The surface that this binder covers is formed mainly by two helices, one from each end of the target's chain, and it mixes hydrophobic side chains with a few charged and polar ones. The target is the 50S ribosomal protein L7ae from Clostridia, possibly just one domain of it.

Target sequence: MAELLGLALRARKVAWGSRAVREDLRKGRAYLVIITEDASPRLRREFELLCRRSAVPLVVWGTKAELGLAMGKPPSAVAAVEDPGFARLIGQVVG

The binder is a helical miniprotein of 72 residues.

Starting sequence: MSKEERKREYNESIIRGANIIIDYVKNNPEALASFAKEGESAEEAMRRMKRKIISLAEENIREAEEELEKLN

Structure prediction before any mutation:
């Protein structure tokens, strides 16, 4: 998981953090959303609803620290993959 | 953007992303060691995941190429 997310970031195909991911979902730019296991219940419910409305897969993975390390970014509860090729492959590997 | 243009862009993105991933895992197989399962060595995990990722990526390329051919 972590290395595939790092590839997506290096290809500049990742939105990072809740604000960016909401915008991606609204604009149809998100193809996969990753939310961490330690995300607050409120945040998790919000993104479950947003992803369901947008018909975008939601994956629960890791912790804020693990996601941050995988991406070379500060800890965050949520990220989105903005490339369908990366999103499809990540889903196949994780699923 | 038209329906056909969106479909073409989607399939082109599939191919582009798949090729980037194939190149990366071929040149950086050690990055896959973190996928090791219980009882699996780092080298075993690297070989298994490289094979799995390349196989999936190549399948996705074939499917996307077929879809693009239908649009022409």
């Amino acid at each position: 998981m972590a290395e595939l997310l790092g590839l997506a970031l290096r290809a500049r195909k990742v939105a990072w953090g809740s604000r960016a991911v909401r915008e991606d979902l609204r604009k149809g730019r998100a193809y996969l959303v990753i939310i961490t296991e330690d995300a607050s219940p409120r945040l998790r419910r919000e993104f479950e609803l947003l992803c369901r409305r947008s018909a975008v897969p939601l994956v629960v993975w890791g912790t804020k620290a693990e996601l941050g390390l995988a991406m070379g970014k500060p800890p965050s509860a949520v990220a989105a993959v903005e490339d369908p090729g990366f999103a499809r492959l990540i889903g196949q590997v994780v699923g | 953007m038209s329906k056909e243009e969106r479909k073409r862009e989607y399939n082109e993105s599939i191919i582009r992303g798949a090729n980037i991933i194939i190149d990366y895992v071929k040149n950086n197989p050690e990055a896959l060691a973190s996928f090791a399962k219980e009882g699996e060595s780092a080298e075993e995990a690297m070989r298994r995941m490289k094979r799995k990722i390349i196989s999936l990526a190549e399948e996705n390329i074939r499917e996307a190429e077929e879809e693009l051919e239908k649009l022409n």

All structures and binding effects here are computed, and none is measured. Each design makes substitutions in the binder's parent sequence, the best so far, and is compared with it.

The starting sequence has no reliable placement on the target, and so no contacts to describe. What follows from S to A at position 13 and Y to H at position 24, both in the binder's first helix?

Prediction: The effect is strongly positive, and this becomes the parent sequence. A13 rests against target P84 and H24 against target L7. Alanine favors helices and plausibly suits proline's nonpolar ring, but the substitutions share the credit.

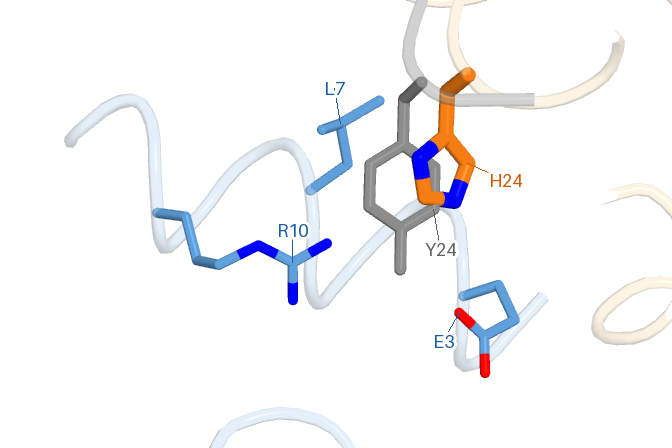
Y to H at position 24 near target E3, L7 and R10, with the old side chain gray, the new one orange and the target blue. Only one of the repeated predictions is pictured each time, with dashes for its possible hydrogen bonds; the text goes by what most predictions agree on, which may be fewer bonds.

Binder G17 grazes target D83, G85 and F86, while binder A31, in the second helix, lies against target E3. How does the model treat G to H at position 17 with A to K at position 31?

Prediction: The design ranks far lower, with no dependable pose. Histidine may be too bulky for such a close approach, though the lysine could also contribute.

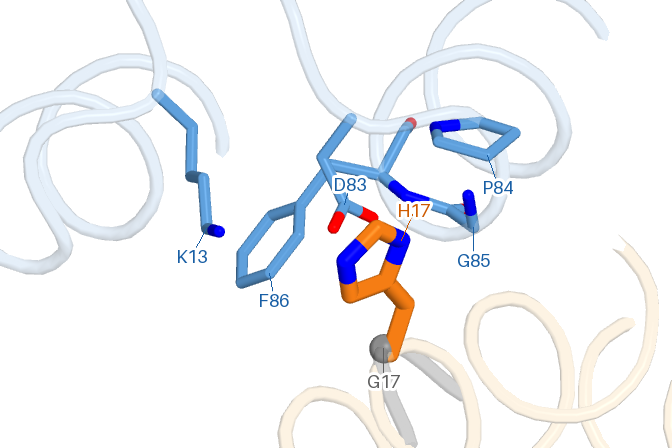
G to H at position 17, overlaid on the parent's pose near target D83, G85 and F86.

Binder F35, in the second helix, touches target M1 and V93. What about F to W at position 35, together with G to A at position 17, beside target G85 and F86?

Prediction: The pair is predicted to stabilize the complex, and both are kept. A17 settles against G85 and F86, and W35 extends its reach to target V94. Each probably fills spare hydrophobic space. In the third helix, binder K52 gains a hydrogen bond to the backbone of target V93, L56 meets V93, and N60 bonds to target R88. Binder Y10 loses target Y31 and R88, and I14 leaves P84.

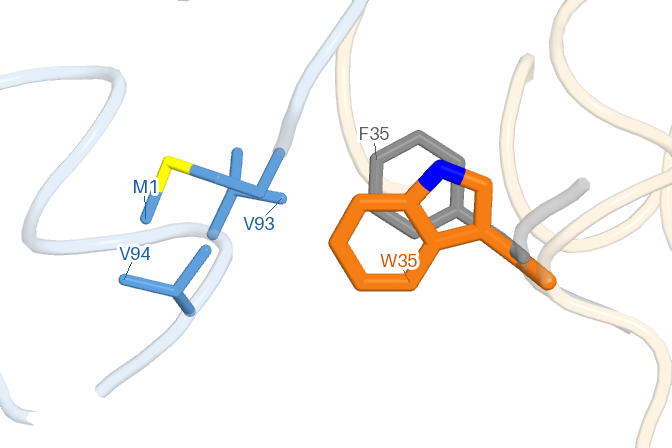
F to W at position 35, with target M1, V93 and V94.

Binder Y10 leans on target P84, and K52 has that backbone bond to V93. Suppose we make Y to W at position 10 and K to Q at position 52?

Prediction: Binding is much less likely, by the model, and no clear placement emerges. The larger ring may not fit, or glutamine may fall short of the backbone. This design cannot separate the two.

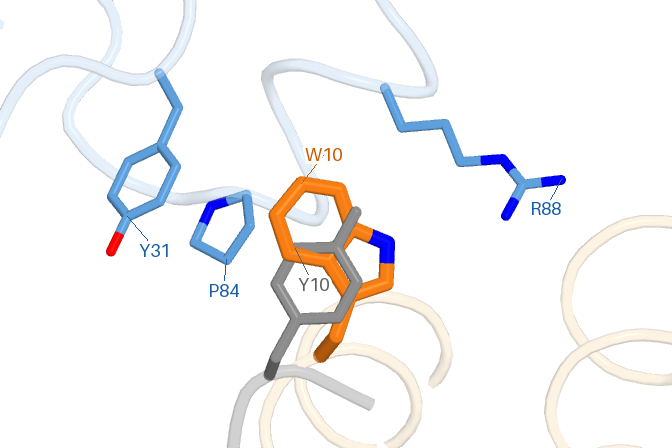
Y to W at position 10, with target Y31, P84 and R88.

Binder A13 sits against target P84. What does A to L at position 13 do?

Prediction: Predicted binding is sharply reduced. Leucine still touches P84, so the contacts do not explain the drop. Its bulk may be awkward where the chains come so close.

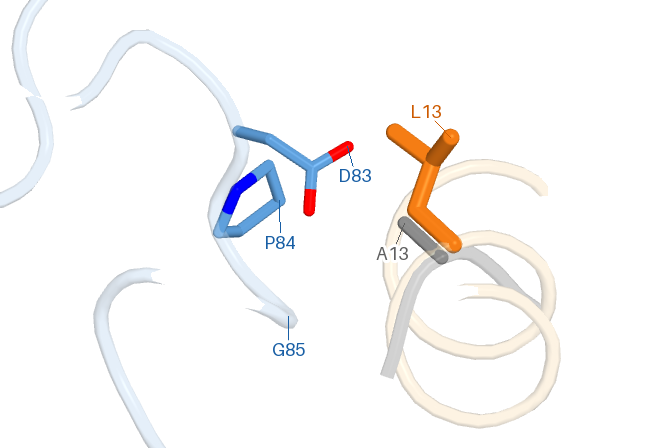
A to L at position 13, with target D83, P84 and G85.

Binder N60 hydrogen-bonds to target R88 and Q92, and binder E63 forms a salt bridge with R88. Where do N to F at position 60 and E to M at position 63 lead?

Prediction: The effect is strongly negative, leaving no trustworthy pose. Neither replacement can reproduce those polar interactions, which probably leaves R88 and Q92 poorly partnered.

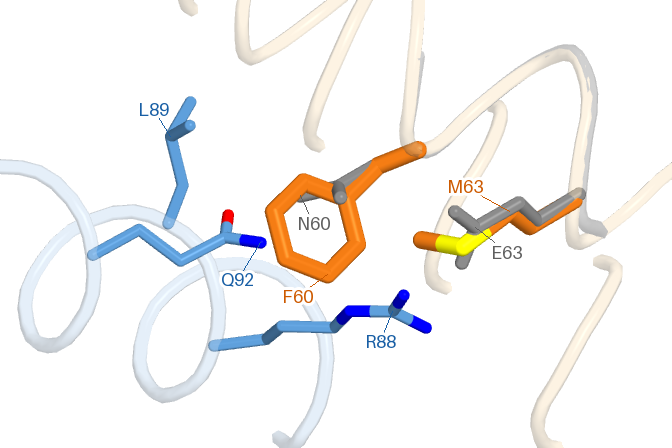
N to F at position 60 and E to M at position 63, overlaid on the parent's pose near target R88, L89 and Q92.

Binder I21, in the first helix, contacts target F86 and L89. How does I to Y at position 21 fare?

Prediction: It ranks higher and joins the parent sequence. Y21 keeps both contacts, adds target L4 and L7, and hydrogen-bonds to the backbone of L4. Its ring seems to bridge the two target helices while its hydroxyl finds a polar partner. Binder W35 also gains L4, although A31 and I53 loosen their contacts with target E3 and V93, respectively.

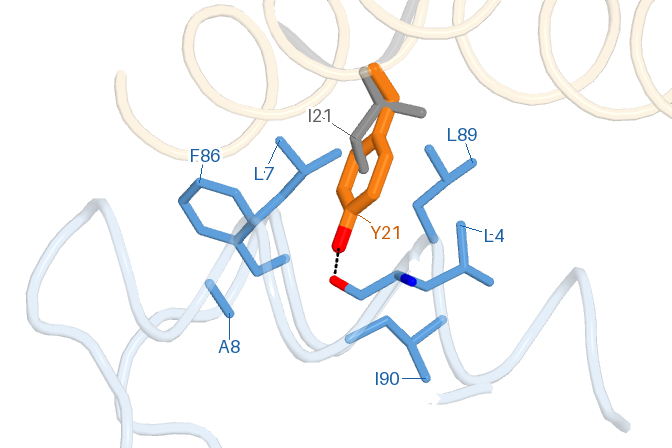
I to Y at position 21, with target L4, L7, F86 and L89.

Binder I53, in the third helix, only brushes target L4, L89 and V93. What comes of I to V at position 53?

Prediction: The substitution is predicted to destabilize the complex greatly. V53 makes no lasting target contact, Y21 loses its backbone bond and its contact with F86, and W35 loses M1. Isoleucine may therefore brace the residues that do the touching.

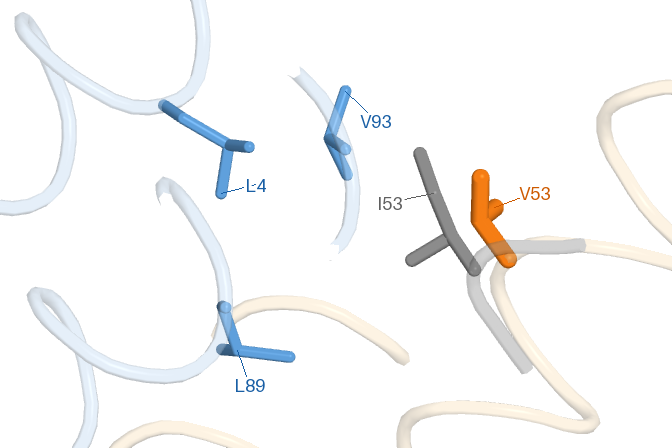
I to V at position 53, with target L4, L89 and V93.

Binder A17 nestles against target G85 and F86. What happens with A to F at position 17?

Prediction: The design ranks far lower and cannot be placed with confidence. As with histidine earlier, a ring probably finds no room where the binder helix passes over G85.

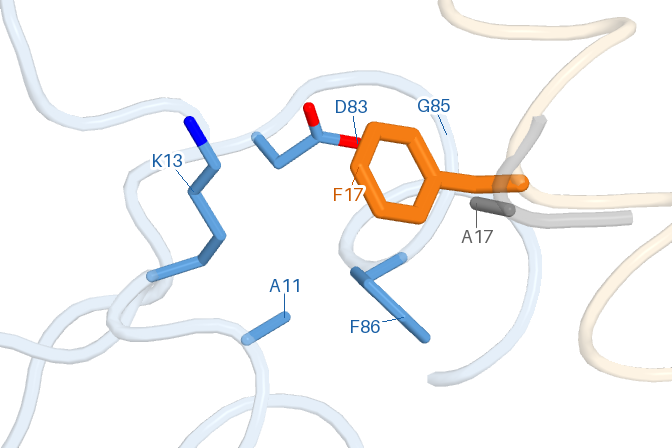
A to F at position 17, overlaid on the parent's pose near target D83, G85 and F86.

Return to binder A13, on target P84. What is the effect of A to G at position 13?

Prediction: It is negative, though less so than with leucine. G13 merely skims target G85, and binder I14 loses R88. New contacts from binder A31 to E3, and from K52 and I53 to V93, do not compensate. Alanine seems the best fit, offering a methyl group and helix stability without bulk.

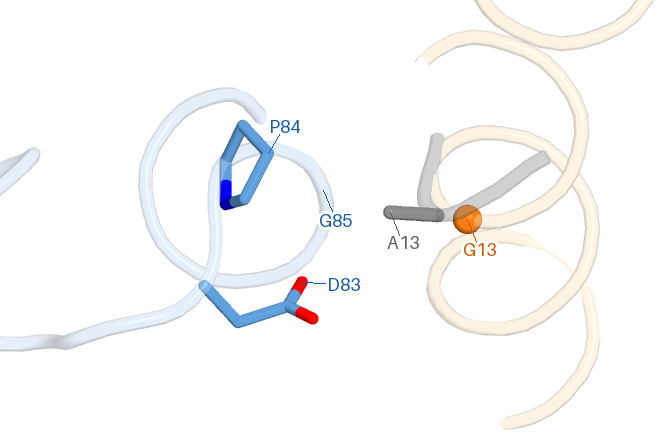
A to G at position 13, with target D83, P84 and G85.

Binder I20 lies against target F86, and N60 bonds to target R88 and Q92. How do I to W at position 20 and N to H at position 60 compare?

Prediction: This design is much less likely to bind, by the model. W20 touches target A11 and F86, while H60 touches L89 and Q92 without asparagine's hydrogen bonds. The binder shifts, pulling H24 off L7 and W35 off M1 and L4. Either larger side chain could be displacing it.

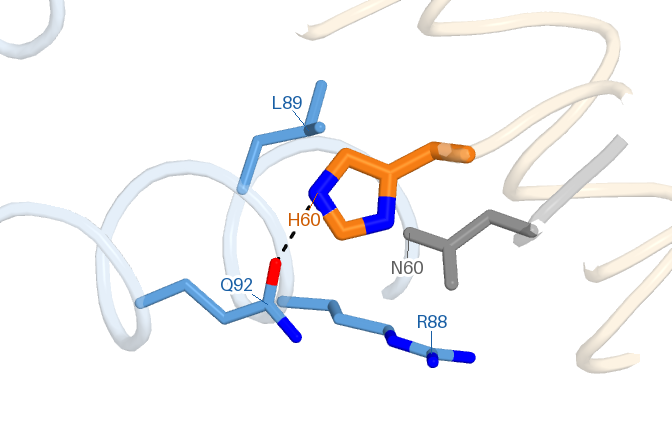
N to H at position 60, with target R88, L89 and Q92.

Binder Y10 rests on target P84, and A31 is barely within reach of target E3. What do we get from Y to F at position 10 and A to R at position 31?

Prediction: Predicted binding is essentially unchanged, and the parent sequence stays. F10 keeps P84 and R31 remains marginal to E3, while N60 loses its bond to R88. The hydroxyl at position 10 appears dispensable, and the arginine forms no salt bridge.

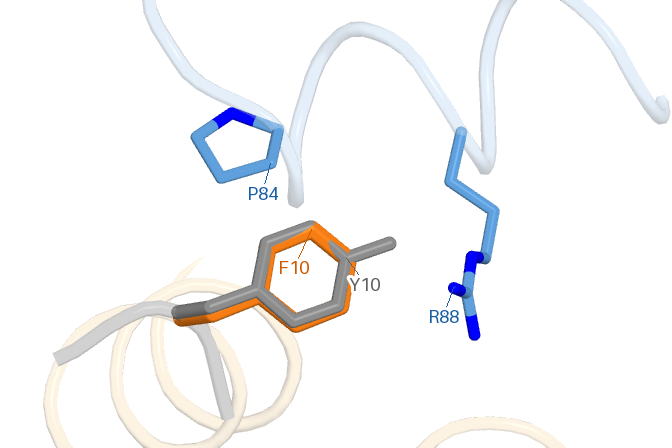
Y to F at position 10, with target P84 and R88.

Binder I14 lies along target R88. How is I to W at position 14 received?

Prediction: The predicted effect is large and negative, with no settled pose. Tryptophan probably crowds the beginning of the target's last helix.

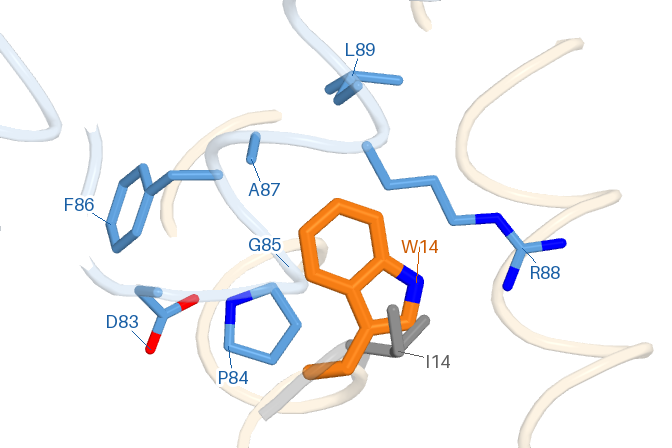
I to W at position 14, overlaid on the parent's pose near target P84, G85 and R88.

Binder E63 pairs its charge with target R88. What does E to Q at position 63 mean for the complex?

Prediction: It ranks about level with the parent sequence and is not kept. Q63 hardly touches R88, and N60 loses its bond to that arginine, but binder Y10 gains one. The salt bridge seems replaceable, perhaps because R88 has other partners nearby.

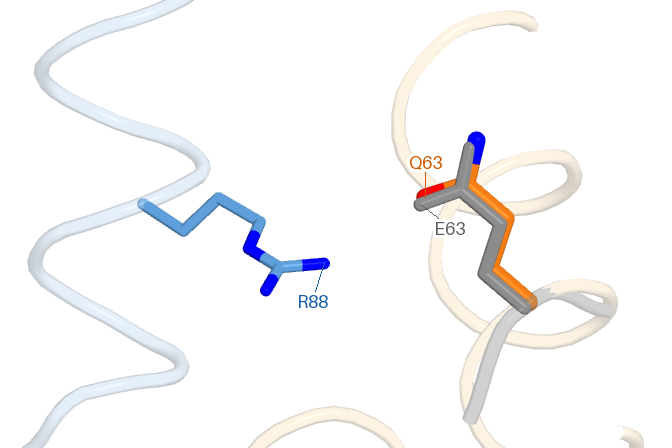
E to Q at position 63, with target R88.

Binder A31 is on the fringe of target E3, and N60 links target R88 and Q92. What if we combine A to R at position 31 with N to R at position 60?

Prediction: Predicted binding falls steeply, and the placement becomes uncertain. R31 was tolerated in an earlier pair, so suspicion falls on R60, which would put a long, positive side chain beside the positive R88.

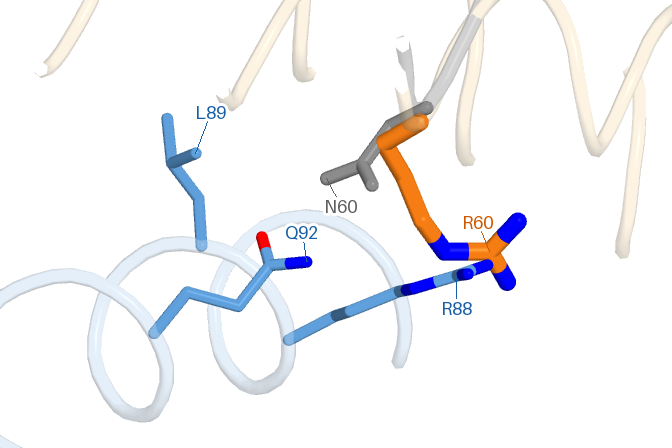
N to R at position 60, overlaid on the parent's pose near target R88, L89 and Q92.

Binder Y21 spans target L4, L7, F86 and L89, and binder L56 covers target Q92 and V93. What results from Y to H at position 21 and L to H at position 56?

Prediction: The pair is predicted to destabilize the complex severely, and no convincing pose remains. Both put a polar ring against largely hydrophobic surface, so either could be responsible.

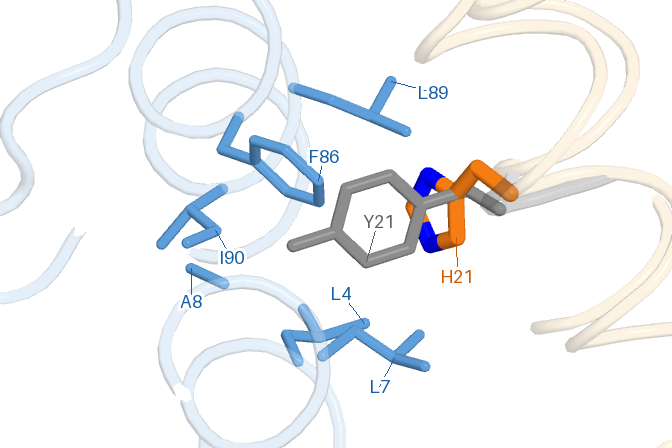
Y to H at position 21, overlaid on the parent's pose near target L4, L7, F86 and L89.

Binder Y21 also bonds to the backbone of target L4, and I53 lightly touches L4, L89 and V93. How about Y to K at position 21 with I to N at position 53?

Prediction: The design ranks far lower, without a reliable placement. Burying a charge and an amide among nonpolar residues is probably costly, although their separate effects are unknown.

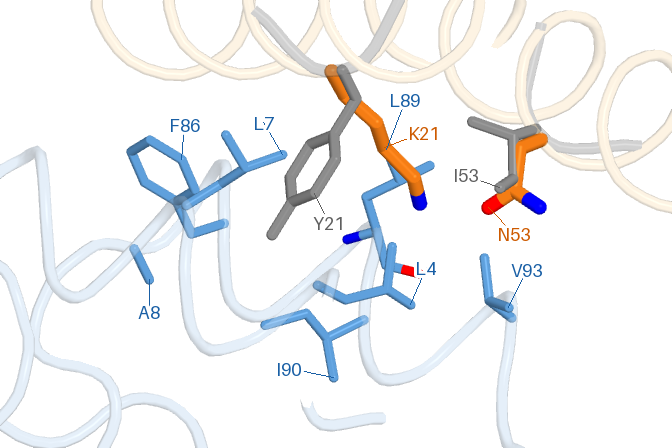
Y to K at position 21 and I to N at position 53, overlaid on the parent's pose near target L4, F86, L89 and V93.

Binder N60 offers its amide to target R88 and Q92. What does N to S at position 60 do by itself?

Prediction: The effect is strongly negative, and the model finds no firm pose. Serine is polar but probably too short to reach both partners. With the larger replacements, this suggests that the site needs asparagine's particular length and bonding geometry.

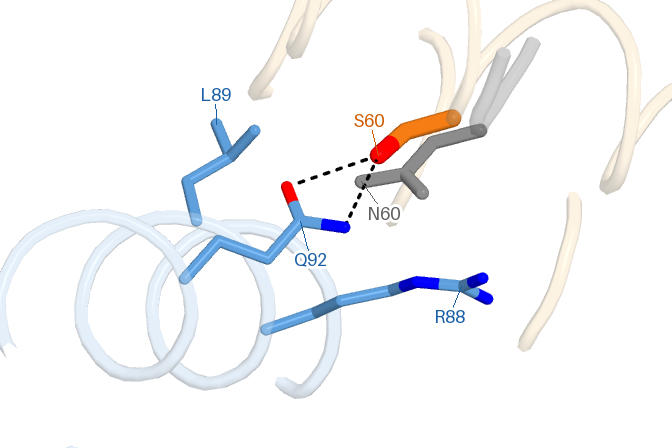
N to S at position 60, with target R88, L89 and Q92.

Binder Y21 bridges the target helices, and E63 pairs with target R88. Where does Y to M at position 21 with E to Q at position 63 rank?

Prediction: It ranks lower. M21 retains target L4, L7 and L89 but loses F86 and the backbone bond, and binder A57 loses L89. Q63 hydrogen-bonds to R88. Since Q63 alone made little difference, methionine is the likelier cause, lacking tyrosine's ring and hydroxyl.

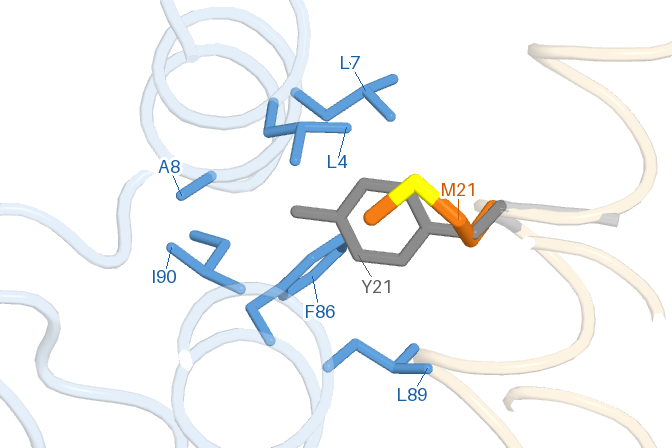
Y to M at position 21, with target L4, L7, F86 and L89.

The best design overall carries S to A at position 13, G to A at position 17, I to Y at position 21, Y to H at position 24 and F to W at position 35. It ranks far above the start, with a confidently predicted interface.

Final sequence: MSKEERKREYNEAIIRAANIYIDHVKNNPEALASWAKEGESAEEAMRRMKRKIISLAEENIREAEEELEKLN

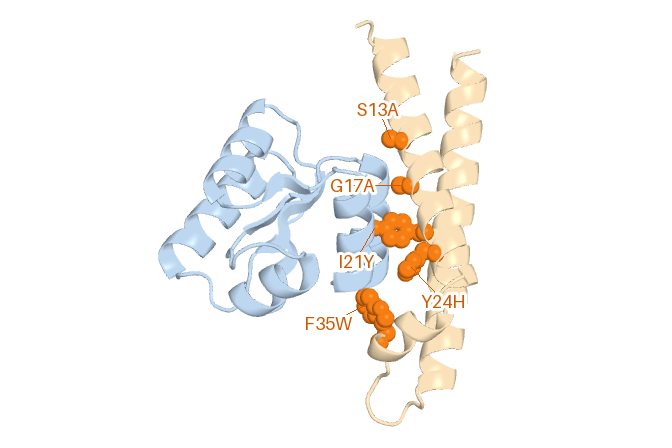
The whole final complex, with the target pale blue, the binder pale orange and the side chains that differ from the start as orange spheres.

So what does this target want? The predictions favor alanine at binder positions 13 and 17, where the first helix passes close to target P84, G85 and F86. They favor tyrosine at 21, bridging the target helices and bonding to the backbone of L4, and asparagine at 60, engaging R88 and Q92. Binder W35, over target M1, L4, V93 and V94, and H24, against L7 and bonded to E3, belong to the favored design, though neither was tested alone.

Around these, the modelled interface uses hydrophobic side chains at binder positions 14, 20, 56 and 57, supported by isoleucine at 53. Binder K52 bonds to the backbone of target V93, and R16 forms a salt bridge with target D83. There is some latitude for phenylalanine at 10, arginine at 31 and glutamine at 63. The predictions argue against added bulk at 13, 14 and 17, glycine at 13, shortening I53 and replacing N60, and, less conclusively, against charged or strongly polar side chains at 21, 53 and 56.